The target is the ribonuclease P protein component of a Bacillota bacterium.

Target sequence: MGLPREMRLRRGADYRRAFAYGRRKANRLLTLYYLKNDQRVSRVGLVLGRRVGNAVQRNKVRRRLQEILRGRWNEIKDGRDLVLVVRKEAKDADFRQLAQAVADLTARAGLTKGDQDGMDDGSLEVDGGRP

Starting nanobody, numbered sequentially: QVQLQESGGGLVQAGGSLRLSCAASGRTSRITFMGWFRKAPGKEREFVAAIDWIDGTIYYADSVKGRFAFSRDNAKNTVYLQMNSLKPEDTAVYYCVAIQINDLDGDLIEPKSYWGQGTQVTVSS

Structure prediction before any mutation:
């Protein structure tokens, strides 16, 4: 079962914006890019490359992540764009491992409703070849 | 692999102007985002301005809107940042950044970021 349309980050420009100046958190299985959006609702996109596996393996991981996100979505702050990049280490991850990985990242990013809003979390960071 | 060459930094009095340039060379065909970040002592690196290379949309940080103007020269794979009405708080090392990503429909891999060595901008009061 896929994500509802209103939850999906669908435009390529929105992915590019998240990669370019979203904040970044990572663990062994996933990398999360996140930033404020100009919508009233939060949206999420999933990125799974060939390193995650063949089409069957990628669809399996995708379905699990969609279920995890759907189950948690009411707990996520509004007005955020999220991009989850699936790392190759997730190829053999089971549902519990993926759920824990999502929970870890959203907690560390301060994206759970009820988290304290001390500073604007729109601070920008570029991943990868940082100096 | 992408190489970035920044230029145009320097020392200027408050209220003055500078123009930064950044030229990209090497394997530039998959650049999808190009722009500027800055790092001041004691502060985290912050976004300044950038262009989405695909659709041409230009983004500015709130702190520079109305004072900085971003432009590009597609033929030279070069971006420019015109910095007007400079303030002491604009003092920082300015880094050019290029982002490459693969096709989002297929074999997307994690984005690659390429950074210049930085150019110092100092705004005296």

None of these binders has been made or tested; all structures and binding effects are predictions.

## Step 1: positions 54, 104 and 111

The binder edits are I54→F, L104→P and P111→M. I54 touches target R16 and P111 target F19, while L104 has no steady partner. Against the running best, the starting design, the predicted advantage goes to the running best. The variant has no reliable placement, so contacts cannot explain why.

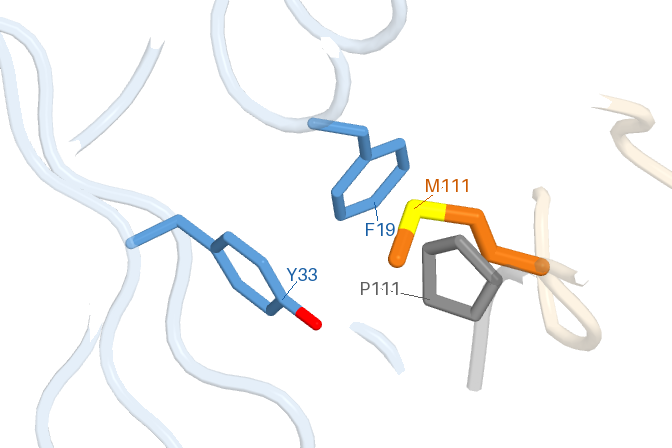
P111→M near target F19 and Y33, with the old side chain gray, the new one orange and target residues blue. Throughout, dashed lines are the polar contacts of just the one model drawn; the discussion ignores those that don't recur across predictions.

## Step 2: positions 107, 110 and 111

D107→Y, E110→I and P111→V replace salt bridges to target R50 and R24, a hydrogen bond to target T31 and the F19 contact. Computationally, this binder compares unfavorably with the running best. Its position is uncertain; losing acids beside arginines may contribute.

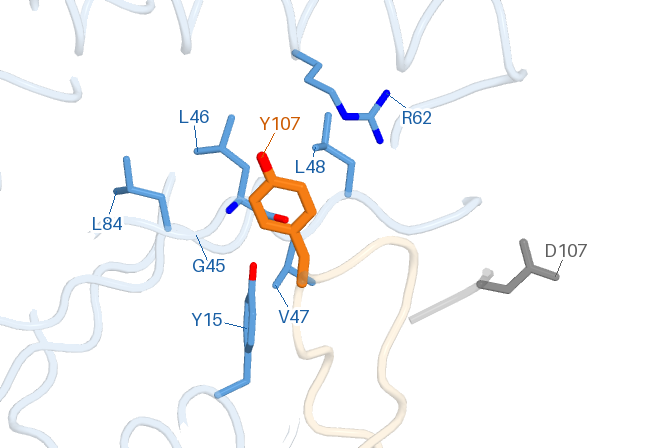
D107→Y, overlaid on the earlier pose, near target V47, L48 and R62.

## Step 3: positions 33 and 107

F33→M alters the CDR1 residue against target A20, and D107→W removes the partner of target R50. Relative to the running best, the pair is predicted to disfavor complex formation. No dependable pose emerges, though tryptophan cannot supply the lost charge.

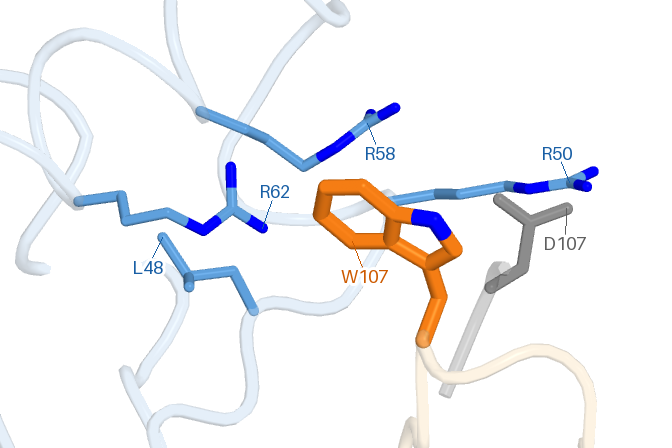
D107→W near target L48, R50, R58 and R62.

## Step 4: positions 52, 59 and 108

D52→Q, Y59→Q and L108→E change a salt bridge to target R16, an aromatic contact with target R17 and Y21, and a hydrophobic contact with target V47. Adding them is expected to weaken binding. The new contacts are unresolved, but both charge pairing and nonpolar packing could suffer.

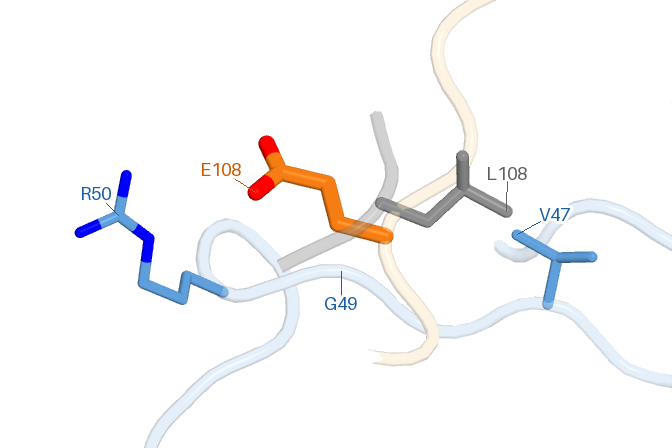
L108→E, overlaid on the earlier pose, near target V47, G49 and R50.

## Step 5: positions 33 and 52

F33→Q and D52→S put neutral polar groups where the binder meets target A20 and R16. Swapping them in leaves a weaker predicted binder. It finds no convincing orientation, perhaps partly because serine cannot form the R16 salt bridge.

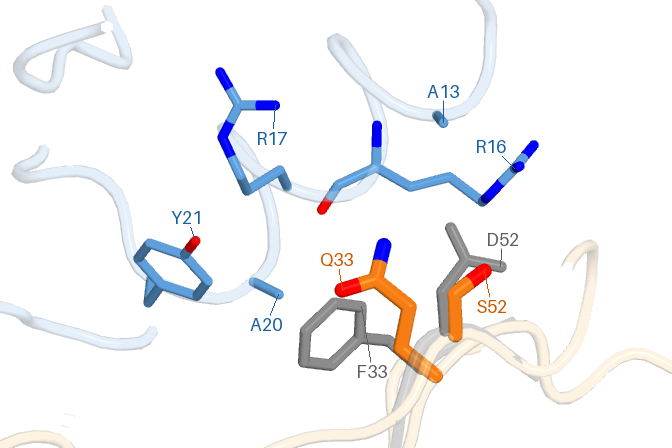
F33→Q and D52→S, overlaid on the earlier pose, near target R16, A20 and Y21.

## Step 6: positions 33 and 108

F33→R and L108→Q replace hydrophobic residues lying against target A20 and V47. In predicted binding, the running best has the advantage. The pose is unreliable, although an arginine near target R16 and R17 might be repelled.

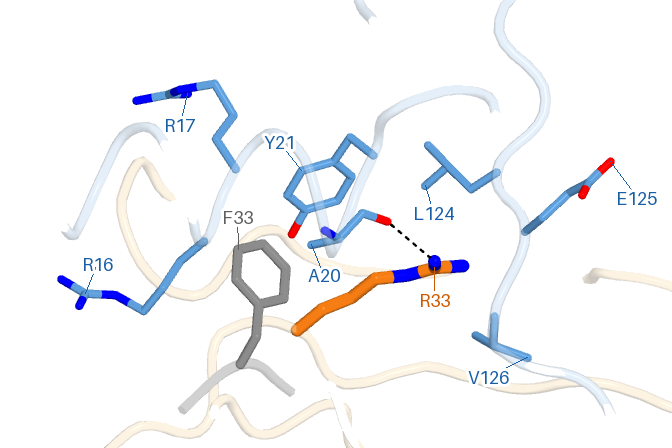
F33→R near target R16, R17, A20 and Y21.

## Step 7: positions 54, 110 and 113

I54→S shrinks a neighbor of target R16, E110→K reverses the charge paired with target R24, and S113→G removes a hydrogen bond to the target's D127 backbone. The computed binding compares unfavorably with the running best. Repulsion from R24 is plausible, but no trustworthy pose confirms it.

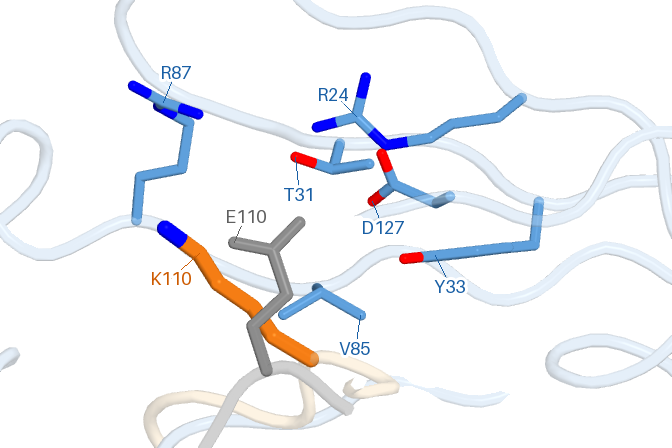
E110→K, overlaid on the earlier pose, near target R24, T31, R87 and D127.

## Step 8: positions 33, 52 and 108

F33→Y, D52→G and L108→D alter the residues facing target A20, R16 and V47. Together they are predicted to disfavor complex formation. Placement is again uncertain, and the running best remains the unedited start.

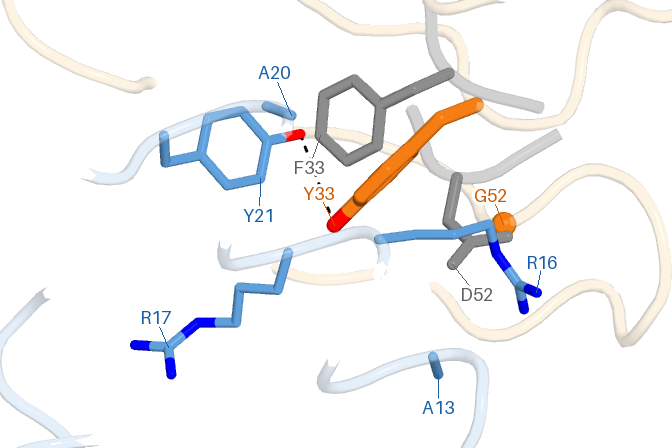
F33→Y and D52→G near target A13, R16, A20 and Y21.

## Step 9: positions 33, 106 and 113

The edits are F33→N, G106→S and S113→Y. F33 touches target A20, G106 has no steady partner, and S113 hydrogen-bonds to the target's D127 backbone. Adding them is expected to make binding much tighter, and all three enter the running best.

The pose shifts. Y113 hydrogen-bonds to the target's A20 backbone and lies against V126 and D127, while N33 and S106 only graze the target. Binder A50 gains target Y21 and binder D55 pairs with target R11, although binder D107 leaves target R50. Tyrosine's reach may help secure this arrangement, but no edit is isolated.

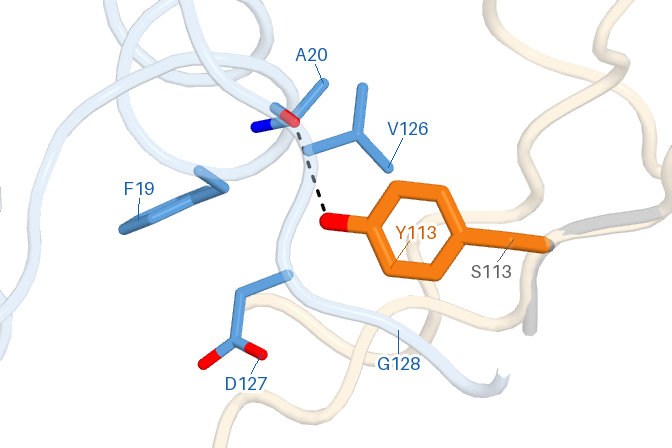
S113→Y, with the old binder overlaid on the new pose, near target A20, V126 and D127.

## Step 10: positions 55, 107 and 113

The edits are D55→E, D107→Q and Y113→H. D55 and D107 form salt bridges with target R11 and R51, and Y113 spans target A20, V126 and D127. Swapping them in leaves a weaker predicted binder. E55 pairs with both R11 and R16, but Q107 only brushes the target, and H113 keeps just the A20 hydrogen bond. These losses probably outweigh the gain.

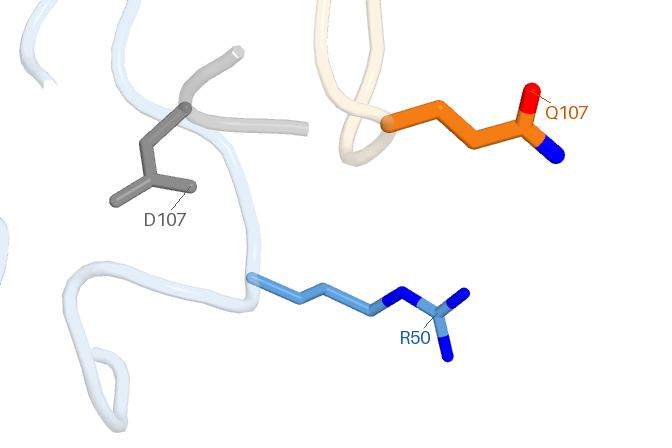
D107→Q, with the old binder overlaid on the new pose, near target R50.

## Step 11: positions 32 and 106

T32→P changes a residue touching target R16, and S106→Y enlarges one skimming target V47 and G49. The running best holds a large predicted advantage. Y106 contacts both neighbors more fully, but P32 disengages and the binder's D55 salt bridge to target R11 disappears. Proline may distort CDR1, or tyrosine may displace neighboring loops.

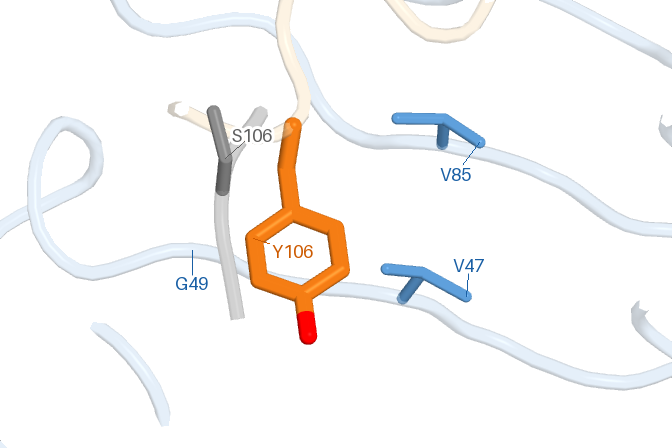
S106→Y near target V47, G49 and V85.

## Step 12: positions 55 and 113

D55→A removes the partner of target R11, and Y113→M replaces the ring spanning target A20, V126 and D127. Computationally, this variant binds far less favorably than the running best. A55 makes only glancing contacts, M113 meets target R130 instead, and binder T57 loses its hydrogen bond to R11. Removing polar anchors at separate sites is the likely cost.

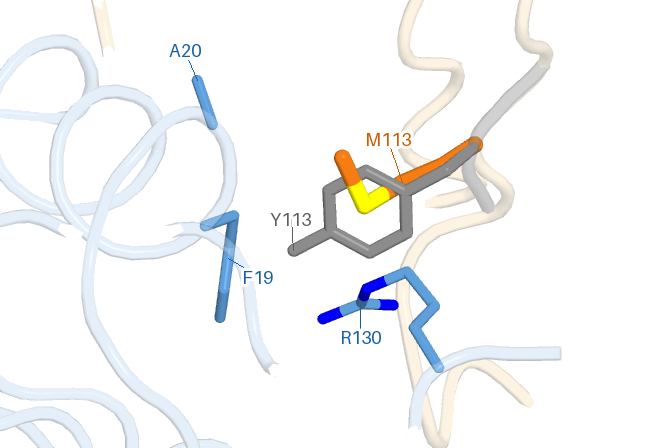
Y113→M, with the old binder overlaid on the new pose, near target F19, A20 and R130.

## Step 13: positions 101, 104 and 107

The edits are I101→M, L104→A and D107→G. I101 touches target R16, F19 and A20, L104 touches F19, and D107 engages target R51, R87 and K88. They are predicted to disfavor complex formation. The pose moves, M101 loses A20, and A104 and G107 hold no steady contacts, probably because they are too small to reach.

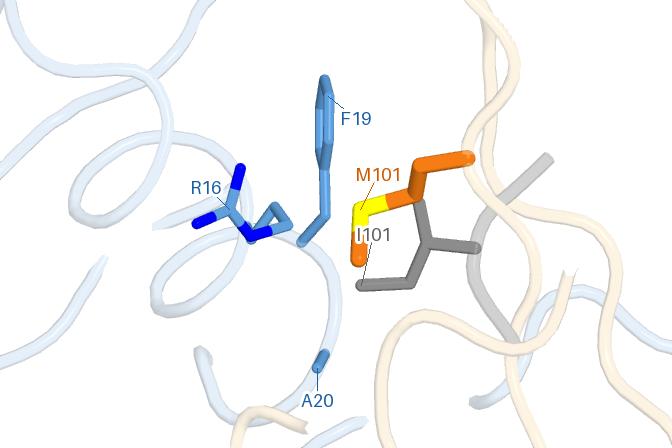
I101→M near target R16, F19 and A20.

## Step 14: positions 53 and 108

W53→L changes a residue with no steady partner, and L108→K one that grazes target R51. Adding them is expected to tighten binding, and both join the running best. Neither new side chain holds the target, but binder D105 gains a backbone-to-backbone hydrogen bond with target R50. The benefit may be indirect, through loop shape.

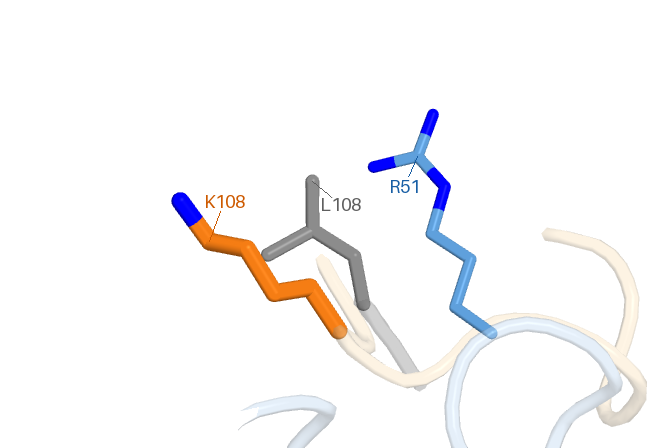
L108→K near target R51.

## Step 15: positions 99 and 104

I99→G removes the side chain against target A20 and Y21, and L104→M alters a contact with target F19. Swapping them in leaves a far weaker predicted binder. Both positions disengage, the pose shifts, and binder F37 and F47 lose target V126 and L124. Glycine may leave a cavity and loosen CDR3.

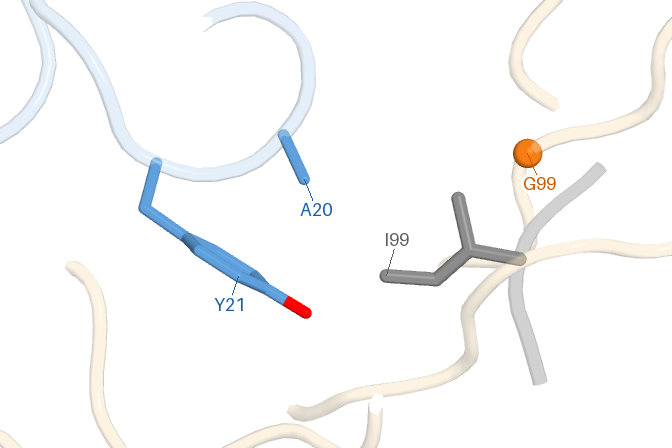
I99→G near target A20 and Y21.

## What the predictions favor

The best design comes from step 14 and carries F33→N, W53→L, G106→S, L108→K and S113→Y. Its predicted binding far exceeds that of the start, with moderate confidence in the interface.

Final sequence: QVQLQESGGGLVQAGGSLRLSCAASGRTSRITNMGWFRKAPGKEREFVAAIDLIDGTIYYADSVKGRFAFSRDNAKNTVYLQMNSLKPEDTAVYYCVAIQINDLDSDKIEPKYYWGQGTQVTVSS

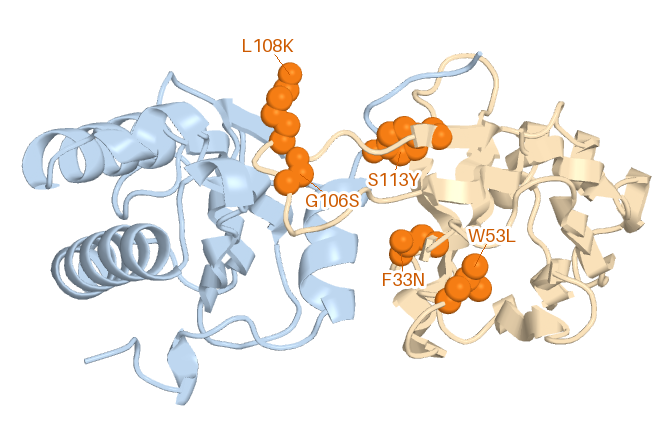
The final complex, with the target pale blue, the binder pale orange and side chains that differ from the start as orange spheres.

The predictions favor hydrophobic cover for target F19, A20 and Y21, supplied by binder I99, I101, L104 and I109 with framework F37 and F47. Tyrosine at binder position 113 links the A20 backbone to the target's C-terminal tail, which binder W115 also holds. Around this core, they favor acids facing basic residues: binder D52, D55 and D105 pair with target R16, R11 and R50, while binder D107 sits against target R51, R87 and K88.

They disfavor neutralizing binder positions 52, 55 or 107, shrinking 99 or 104, replacing Y113, and combining proline at 32 with tyrosine at 106. Because every step combines edits, each single-position preference remains an inference.